# Design review: an antibody Fv against a *Burkholderia cepacia* lytic transglycosylase

The target was a lytic transglycosylase from *Burkholderia cepacia*, possibly a single domain of it. Enzymes of this family cleave the peptidoglycan of bacterial cell walls. The binder was an antibody Fv, a heavy and a light variable domain, with residues numbered sequentially along each chain.

Target sequence: MMGGEPPVVPPNFPVLACVVQAAHQNDIPLALLLAIGKQEGGRVGMRKPNTDGSTDNGPMQINNRAWGARLSTYGITMDMVADDPCVNVHTAAFILRTEINSAGGNVWFGVGHYHSRTPWRANQYMQLVWKRYQPIVEELERLGYRD

Starting binder sequence: VH: QVQLVQSGAEVKKPGSSVKVSCKASGGIFALAAISWVRQAPGQGLEWMGWINHIIVKENYAQKFQGRVIITADESSNTAYMELNSLKSEDTAVYYCAKLVVHSSNGSGTGSTLSLDIWGQGTMVTVSS VL: DIVLTQTPLSLPVSLGDQASISCRSSQSVLHSNGNTSLHWYLQKPGQSPKLLIYKVSNRHSGVPDRFSGSGSGTDFTLKISRVEAEDLGVYFCSQTDDKFVTTFGAGTKLELK

Backbone model:
């Protein structure tokens, strides 16, 4: 039996069904996508300003300067990203897969690059996500979910 | 540059179905945000629906709910529109078009969607 | 759904004339993000529609400066300062709402007298 009681997600975060679908569609472990979400700490509608005038948008904190131009060719607006929780997590999973592929398939380099291309920042970020990832894997296994 | 090439003209009987294809060239992600628009002979443009497979969103015009299915196949870079229960009034040219965000602020952030790139159109004739 | 009403439906002109086409929406086309998603397309005979003006007044790449768009609220206008032969065809206004539903005006045929 695959699943029991679902993991609790915070308010103003994508519903679990969307997170599961986004992870599956982009071949990302569910626990990893959840761990990134926890590390980012964003919420639906959030447009967190940065010093360079850009914003980090929605639950997964997608940056408009880094991604806005590319997402526009895919018919994805930054308002959708900020305000629609399922659009946000699907877009984040797509971004993560793109970064993993750019890293030659190295998942954890992709995770680091989700945050920053600066090596020490990427390394710090991947360690932070790893700390959140491990207990989420254990919780999903206890609840009967399989990645 | 992205180009959209559609399947050829079809003649159909009332009550049957048609499945029109729209093959994108110039990149694997060209299929994100494909809209379908039709034009009956001598008439205006009628939006049918839209799909964006990256964000797993679709929406259909109310008139076509239950009769139209819009899909995408990434392995062939091809989008499809299937219209069921055809009637003579469905005789039209069917277009696929790419919905693109246009930004006026220069940062690449989008605020509006427009139909930027259009296929050549596919004539579907429904006659007894 | 938002209804777009274009006037006139047929606009006979001589080359060199000014032309003005109106598009009126049944309700505001102002998105919740503050932007107005009102666009203009030209369909030349035997061709697919092509994007001409996006977001009320922005010319798409390659569109000559004799084309201009204006308007606000529910009333929008496309103007051609000096009509040329390649401008003949049918002009459509459109809007896309915040649920990505697109509607079109009925079209205005720009044709020679």
């Amino acid at each position: 039996m695959m699943g029991g009681e679902p993991p609790v997600v915070p308010p103003n975060f994508p519903v679990l069904a969307c997170v599961v679908q986004a992870a599956h569609q982009n071949d990302i472990p569910l626990a990893l996508l959840l761990a990134i979400g926890k590390q980012e700490g964003g919420r639906v509608g959030m447009r967190k300003p940065n010093t360079d005038g850009s914003t980090d948008n929605g639950p997964m904190q997608i940056n408009n300067r880094a991604w806005g131009a590319r997402l526009s060719t895919y018919g994805i607006t930054m308002d959708m990203v900020a305000d629609d929780p399922c659009v946000n997590v699907h877009t984040a999973a797509f971004i993560l897969r793109t970064e993993i592929n750019s890293a030659g398939g190295n998942v954890w380099f992709g995770v680091g690059h989700y945050h920053s291309r600066t090596p020490w920042r990427a390394n710090q970020y991947m360690q932070l996500v790893w700390k959140r990832y491990q207990p989420i894997v254990e919780e999903l296994e206890r609840l009967g979910y399989r990645d | 540059q992205v180009q959209l090439v559609q399947s050829g003209a079809e003649v159909k009987k009332p009550g049957s179905s048609v499945k029109v294809s729209c093959k994108a060239s110039g990149g694997i992600f060209a299929l994100a945000a494909i809209s379908w628009v039709r034009q009956a002979p001598g008439q205006g443009l009628e939006w049918m629906g839209w799909i964006n497979h990256i964000i797993v969103k679709e929406n259909y015009a109310q008139k076509f709910q239950g009769r139209v299915i819009i899909t995408a196949d990434e392995s062939s870079n091809t989008a499809y529109m299937e219209l069921n229960s055809l009637k003579s009034e469905d005789t039209a040219v069917y277009y696929c078009a790419k919905l693109v965000v246009h930004s006026s602020n220069g940062s690449g952030t989008g605020s509006t969607l427009s139909l930027d790139i259009w296929g050549q159109g596919t004539m579907v004739t429904v006659s007894s | 759904d938002i209804v777009l009403t274009q006037t006139p439906l047929s606009l006979p002109v001589s080359l060199g004339d000014q032309a003005s086409i109106s598009c009126r929406s049944s309700q505001s086309v102002l998105h919740s993000n503050g932007n107005t998603s009102l666009h203009w397309y030209l369909q030349k005979p035997g061709q697919s529609p092509k994007l001409l003006i996006y977001k009320v007044s922005n010319r798409h790449s390659g569109v000559p400066d004799r084309f201009s768009g204006s308007g606000s609220g529910t009333d929008f206008t496309l103007k051609i300062s000096r009509v040329e032969a390649e401008d003949l065809g049918v002009y459509f206004c459109s809007q896309t709402d915040d649920k990505f539903v697109t509607t079109f005006g009925a079209g205005t045929k720009l044709e020679l007298k």

Structures and binding changes alike are what a computational model predicts; none of them was observed in an experiment.

## The site and the starting interface

The modelled site was mostly helical, with a loop at G75, I76 and T77. The heavy chain did most of the work. In CDR-H1, F29 and A32 lay against target Y74. In CDR-H2, N52 used its side chain to hydrogen-bond the backbone of Y74, I54 and I55 covered a greasy patch including I76, V87 and F94, V56 sat against H90, and K57 formed a salt bridge with D84. In CDR-H3, K98 bonded to the backbone of T73, V101 paired backbone to backbone with S72, and L113 rested on G75. The light chain added N33, hydrogen-bonded to D79, and F100, against M80.

Each design below was compared with the running best, which changed only where stated.

## Heavy V56R with light N33S

This design took V to R at position 56 in CDR-H2 and N to S at position 33 in CDR-L1. The pair was predicted to destabilize the complex, and the starting design stayed the running best. V56 had covered H90 and light N33 had bonded to D79, but neither replacement could be placed reliably. One inference is that a long, charged arginine suited the valine's place poorly; the two effects cannot be separated.

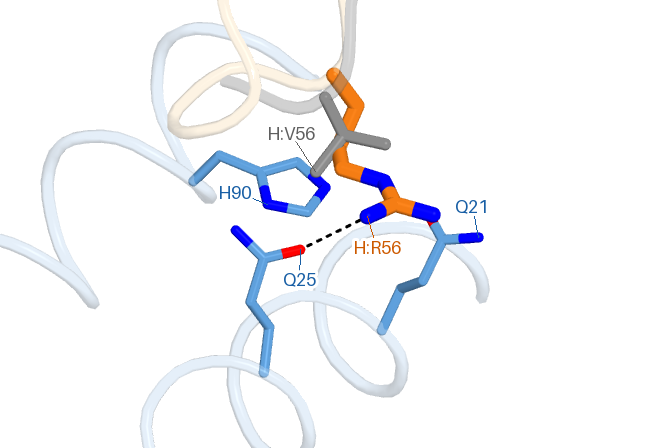
Heavy V56R near target Q21, Q25 and H90, with the old side chain gray, the new one orange and target residues blue. Here and below, any dashes link polar atoms that lie close in one sampled model; the text counts only contacts that most of the models share.

## Heavy V101H with heavy G108V

Both mutations fell in CDR-H3: V to H at position 101 and G to V at position 108. Together they were predicted to destabilize the complex strongly, and neither was kept. V101 had paired with the S72 backbone and covered S72, G75, I76 and T77, while G108 had no lasting contact. The model gave no trustworthy placement for either new residue. Swapping a greasy valine for a more polar histidine may have cost packing, but G108V could equally be to blame.

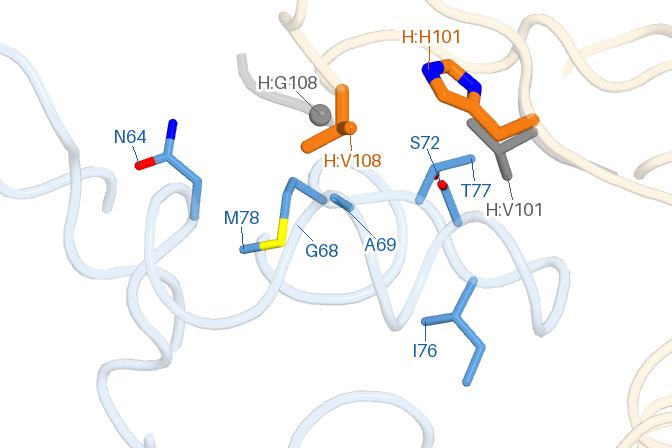
Heavy V101H and G108V, with target N64, G68, A69, S72, I76, T77 and M78.

## Heavy L113A

Here a single CDR-H3 residue changed, L to A at position 113. The mutation was predicted to stabilize the complex by a large margin, and it became the running best. L113 had rested on G75; A113 touched nothing steadily. V100 now met T73, yet V101 lost I76 and light N33 lost its hydrogen bond to D79. The contact list therefore does not account for the gain. Relief of crowding by a smaller side chain is a plausible inference.

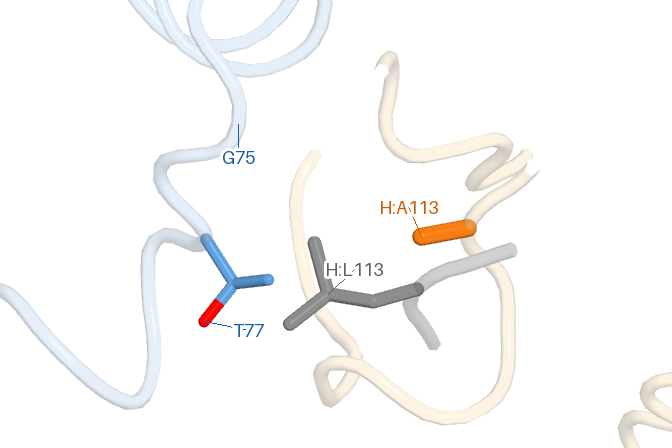
Heavy L113A beside target G75 and T77.

## Heavy F29W, S107I and G108R

This design combined F to W at position 29 in CDR-H1 with S to I at position 107 and G to R at position 108 in CDR-H3. It was predicted to destabilize the complex, so the running best stood. W29 kept the phenylalanine's partners, Y74 and F94. S107 had grazed M78 and D79, whereas I107 grazed N64 and R65. G108's slight touch on D79 disappeared with arginine. These small shifts do not explain the loss or single out a culprit.

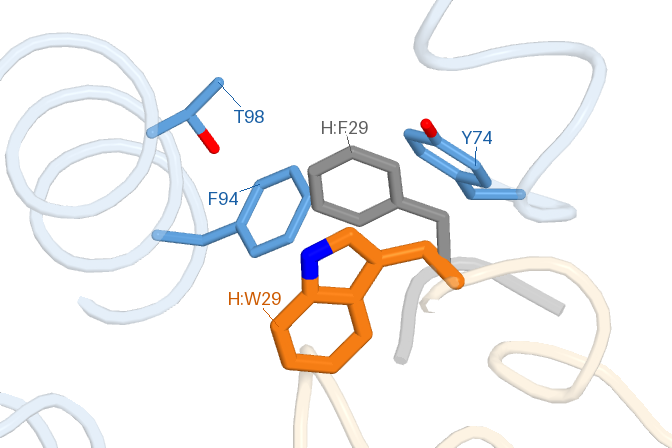
Heavy F29W with target Y74, F94 and T98.

## Heavy G106D

In CDR-H3, G became D at position 106. The complex was predicted to be about as stable as before, and the mutation was not carried forward. G106 had paired backbone to backbone with M78. D106 gave that up, bonding through its backbone to N64 and forming a salt bridge with R65. The opposite charges suit each other, but the gain may simply have offset the lost pairing.

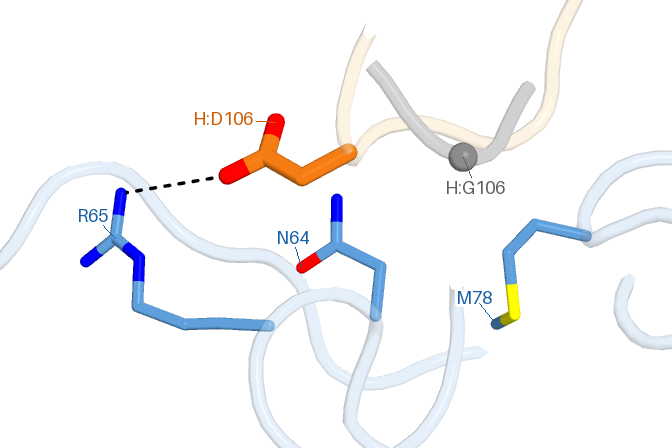
Heavy G106D with target N64, R65 and M78.

## Heavy G108L

This design changed only position 108 in CDR-H3, from G to L. It was predicted to destabilize the complex, and glycine was retained. G108 had only grazed D79. L108 gained a greasy contact with M78, while V100 lost its hold on T73. The likely inference is that a bulky side chain here disturbed the loop by more than its new contact repaid.

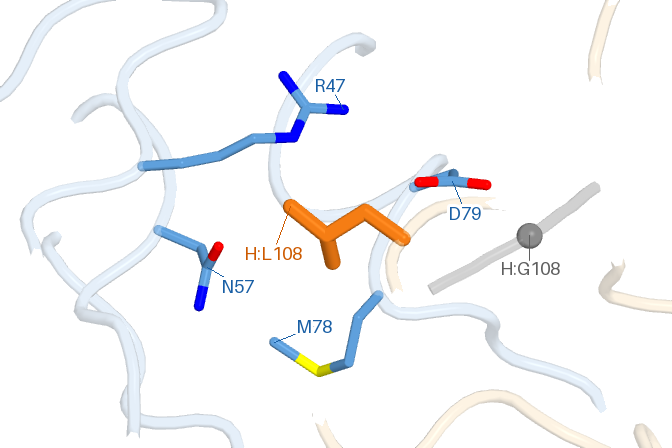
Heavy G108L, the old binder laid onto the new pose, with target R47, N57, M78 and D79.

## Heavy V56R and K57L with light D98Q

Two CDR-H2 mutations, V to R at position 56 and K to L at position 57, were joined by D to Q at position 98 in CDR-L3. The set was predicted to destabilize the complex and was dropped. R56 kept H90 and reached Q25, also with a hydrogen bond. L57, however, lost the salt bridge with D84 and only grazed M80 and V87. Light position 98 touched nothing before or after. I54 and I55 gained contacts with Q25 and H90 respectively, while V100 lost T73. Leucine has no charge to offer D84, a probable cost, though the design does not isolate it.

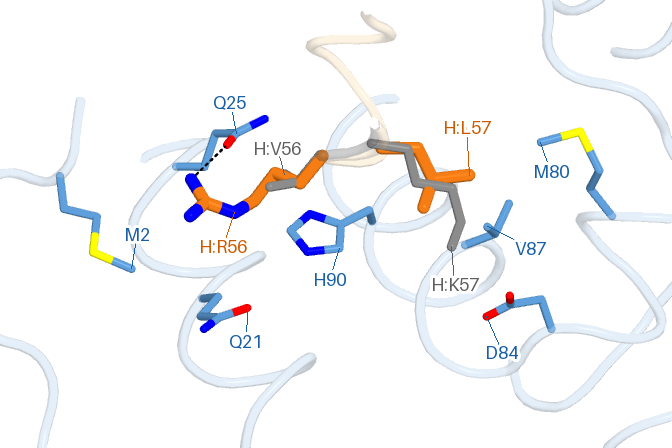
Heavy V56R and K57L, with target M2, Q21, Q25, M80, D84, V87 and H90.

## Heavy V56L, L99T and S107F

This design paired V to L at position 56 in CDR-H2 with L to T at position 99 and S to F at position 107 in CDR-H3. Its predicted stability was essentially unchanged, and none of the three was adopted. L56 spread from H90 onto Q21 and Q25. T99 made only light contacts, as L99 had. F107 left the fringe of M78 and D79 to lie against N64 and R65. Why this added surface brought no net gain is not clear from the contacts.

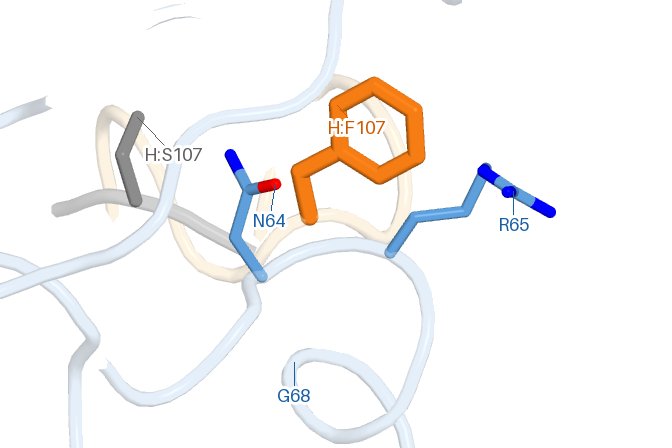
Heavy S107F, the old binder laid onto the new pose, with target N64, R65 and G68.

## Heavy N52L

At position 52 in CDR-H2, N became L. This one mutation was predicted to destabilize the complex strongly, and asparagine stayed. N52's side chain had hydrogen-bonded the backbone of Y74; L52 lay against G75 instead. A33 gained Y74, while V100 lost T73. Leucine's side chain cannot form hydrogen bonds, so the lost polar contact is the likeliest reason.

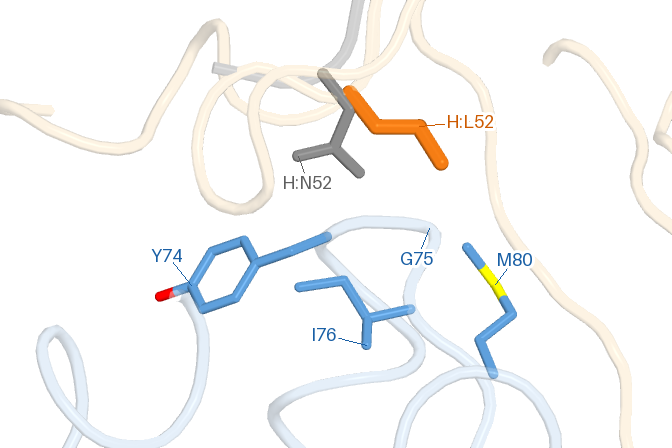
Heavy N52L with target Y74, G75, I76 and M80.

## Heavy F29Y with light T96N

This design took F to Y at position 29 in CDR-H1 and T to N at position 96 in CDR-L3. The pair was predicted to stabilize the complex, and both mutations joined the running best. Y29 lost the steady contacts F29 had made with Y74 and F94, and light position 96 touched nothing in either version. Elsewhere, S107 gained a backbone hydrogen bond to N64 and G108 paired with the M78 backbone. Those bonds may have contributed, but the credit cannot be divided between the mutations.

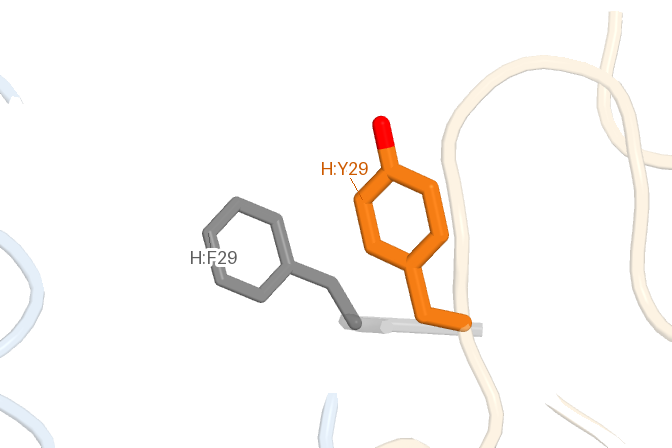
Heavy F29Y, the old binder laid onto the new pose; no target residue is close enough to be drawn.

## Heavy I55F

I became F at position 55 in CDR-H2. The mutation was predicted to destabilize the complex strongly, and isoleucine was kept. I55 had covered I76, V87 and H90. F55 kept I76 and turned to L71, Y74, T91 and F94, while neighbouring I54 lost Y74, I76 and F94. New contacts from W50, I54 and G106 did not compensate. The larger ring probably displaced I54 from its own patch.

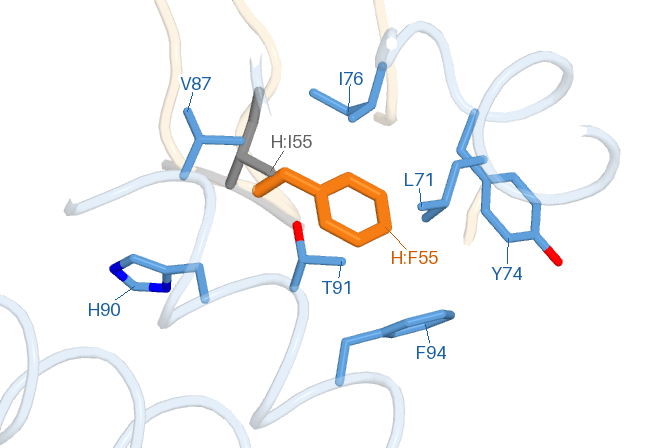
Heavy I55F with target L71, Y74, I76, V87, H90, T91 and F94.

## Heavy V56G

Position 56 in CDR-H2 changed alone, from V to G. This was predicted to destabilize the complex, so valine remained. V56 had covered Q21 and H90; G56 merely brushed H90. Having no side chain, glycine could not replace that packing, which is the simplest inference.

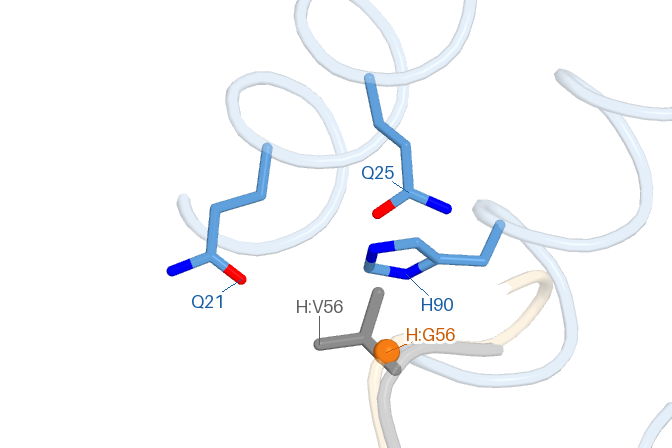
Heavy V56G beside target Q21, Q25 and H90.

## Heavy I55L, V100G and G106P

This design combined I to L at position 55 in CDR-H2 with V to G at position 100 and G to P at position 106 in CDR-H3. It was predicted to destabilize the complex strongly, and the running best was unchanged. L55 kept I76 and V87 but lost H90. G100 lost V100's light touch on S72 and T73, while P106 retained the backbone bond to N64. G108 lost its pairing with M78, despite new contacts from V56 and S111. Proline's stiffness may have strained the loop, but the mutations were not separated.

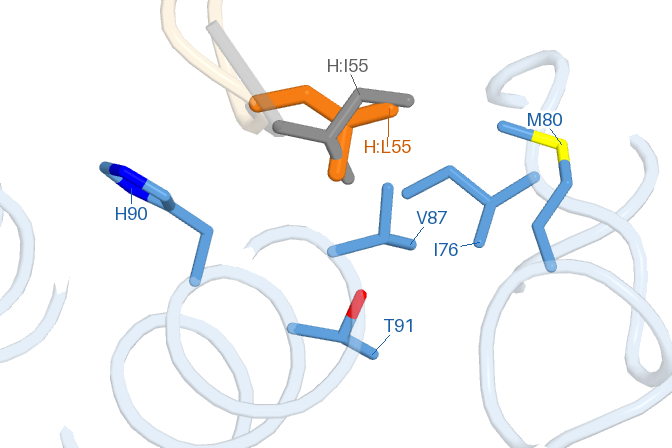
Heavy I55L with target I76, M80, V87, H90 and T91.

## Heavy S107F with light H31R and N33S

S to F at position 107 in CDR-H3 came with two CDR-L1 mutations, H to R at position 31 and N to S at position 33. The trio was predicted to stabilize the complex, and all three were carried forward. F107 exchanged the serine's backbone bond to N64 for packing against N64 and R65. Neither light-chain position had a steady contact before or after. The broad aromatic ring may have helped by covering more surface, though its share of the gain is unknown.

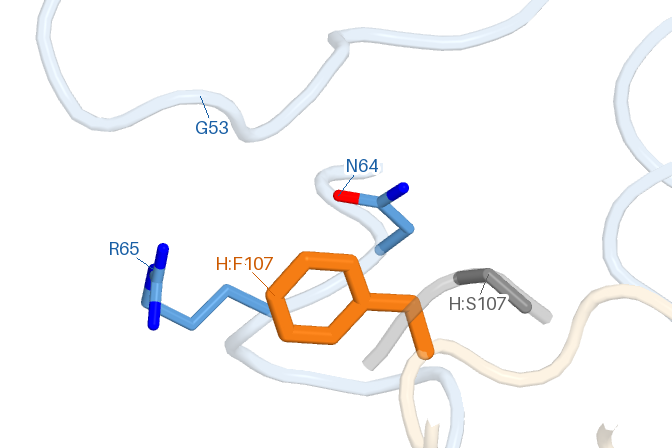
Heavy S107F with target G53, N64 and R65.

## Heavy G108W

At position 108 in CDR-H3, G became W. The mutation was predicted to destabilize the complex, and glycine was retained. W108 preserved the backbone pairing with M78 and added contacts with N64, G68 and A69. The contacts alone would suggest improvement, so they do not explain the result; the cost of fitting so large a side chain is one possibility.

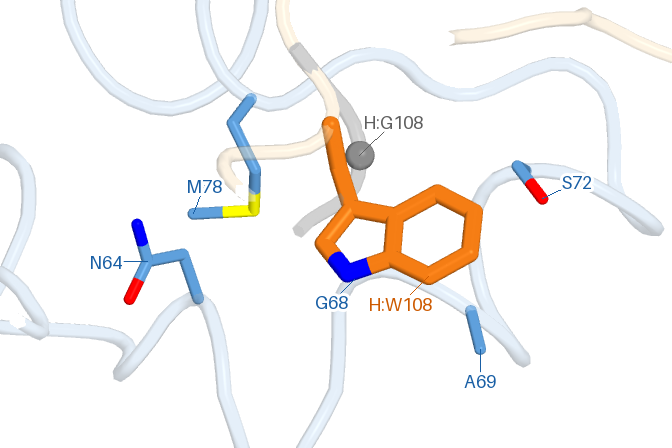
Heavy G108W with target N64, G68, A69, S72 and M78.

## Heavy N52Q, I54Y and L99Q

This design changed N to Q at position 52 and I to Y at position 54, both in CDR-H2, plus L to Q at position 99 in CDR-H3. It was predicted to destabilize the complex strongly and was set aside. N52 had bonded to the backbone of Y74 and G75, I54 had covered Y74, I76 and F94, and L99 had grazed T73 and G75. None of the replacements had a dependable modelled position. The longer glutamine and bulkier tyrosine may have fitted poorly, but no single mutation can be blamed.

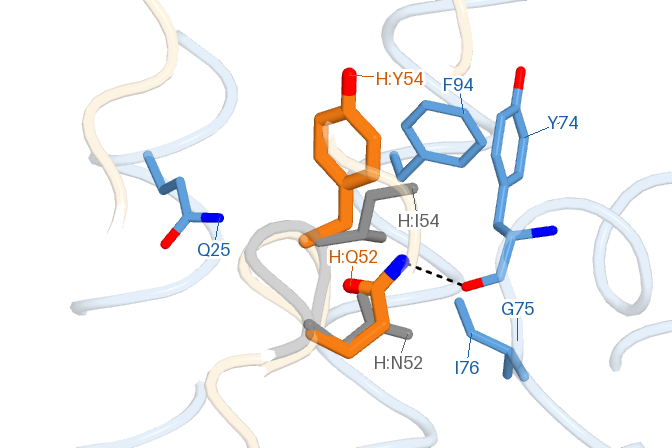
Heavy N52Q and I54Y, with target Q25, Y74, G75, I76 and F94.

## Heavy I54T with heavy S111G

I became T at position 54 in CDR-H2, and S became G at position 111 in CDR-H3. Together they were predicted to destabilize the complex, leaving the running best in place. T54 held I76 and F94 but lost Y74, and G111 lost a faint touch on T77. G110 gained a backbone hydrogen bond to D79. Threonine is smaller and more polar than isoleucine, a reasonable inference for weaker packing, although S111G may have contributed.

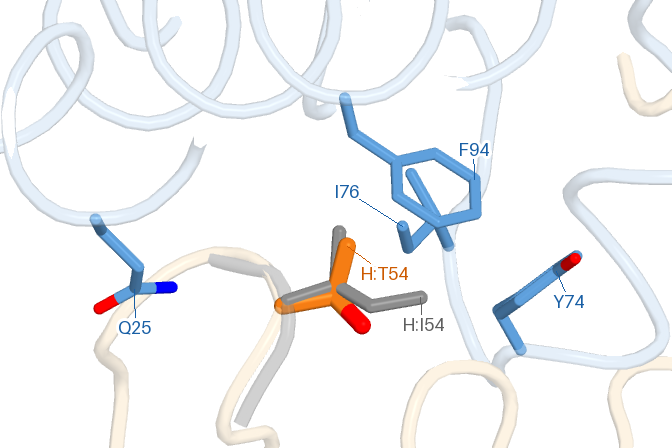
Heavy I54T with target Q25, Y74, I76 and F94.

## The final design

The overall best was the design completed by S107F, H31R and N33S. It carried heavy F29Y, S107F and L113A, and light H31R, N33S and T96N. Compared with the start, it was predicted to stabilize the complex by a large margin, with a confidently modelled interface.

Final binder sequence: VH: QVQLVQSGAEVKKPGSSVKVSCKASGGIYALAAISWVRQAPGQGLEWMGWINHIIVKENYAQKFQGRVIITADESSNTAYMELNSLKSEDTAVYYCAKLVVHSSNGFGTGSTASLDIWGQGTMVTVSS VL: DIVLTQTPLSLPVSLGDQASISCRSSQSVLRSSGNTSLHWYLQKPGQSPKLLIYKVSNRHSGVPDRFSGSGSGTDFTLKISRVEAEDLGVYFCSQNDDKFVTTFGAGTKLELK

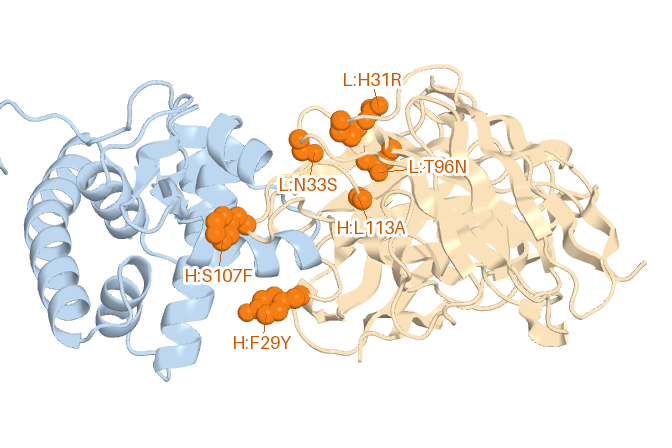
The whole final complex, target pale blue and binder pale orange, with side chains that differ from the start as orange spheres.

## What this target wants from a binder

The predictions favor a heavy-chain interface built around CDR-H2. Position 52 needs a side chain that hydrogen-bonds the backbone of Y74 and G75: asparagine did this, leucine alone was strongly unfavorable, and glutamine failed within a group. Positions 54 and 55 favor isoleucine against the greasy surface of Y74, I76, V87 and F94. Phenylalanine at 55 was clearly disfavored; the other substitutions there were tested only in combination.

Position 56 wants a modest greasy side chain near H90. Glycine lost ground alone, leucine was tolerated in a neutral group, and arginine appeared only in designs that fell behind. Lysine at 57 is worth keeping for D84, though its replacement was never isolated.

In CDR-H3, the predictions favor alanine at 113 and glycine at 108, where leucine and tryptophan each lost ground alone, even with added contacts. Valine at 101 seems worth preserving for S72, with the doubt that its only replacement was paired with G108V. Phenylalanine at 107 can cover N64 and R65, but it appeared in one neutral group and one favorable one, so its own value is unsettled. Tyrosine at 29 fits against Y74 and F94 in the final model, though its benefit was not separated from T96N.

The light chain offers less guidance. F100 meets M80, while the three adopted light-chain mutations made no steady contacts and were never tested alone. Above all, the predictions warn against adding bulk merely to gain contacts: fit and well-placed hydrogen bonds mattered more.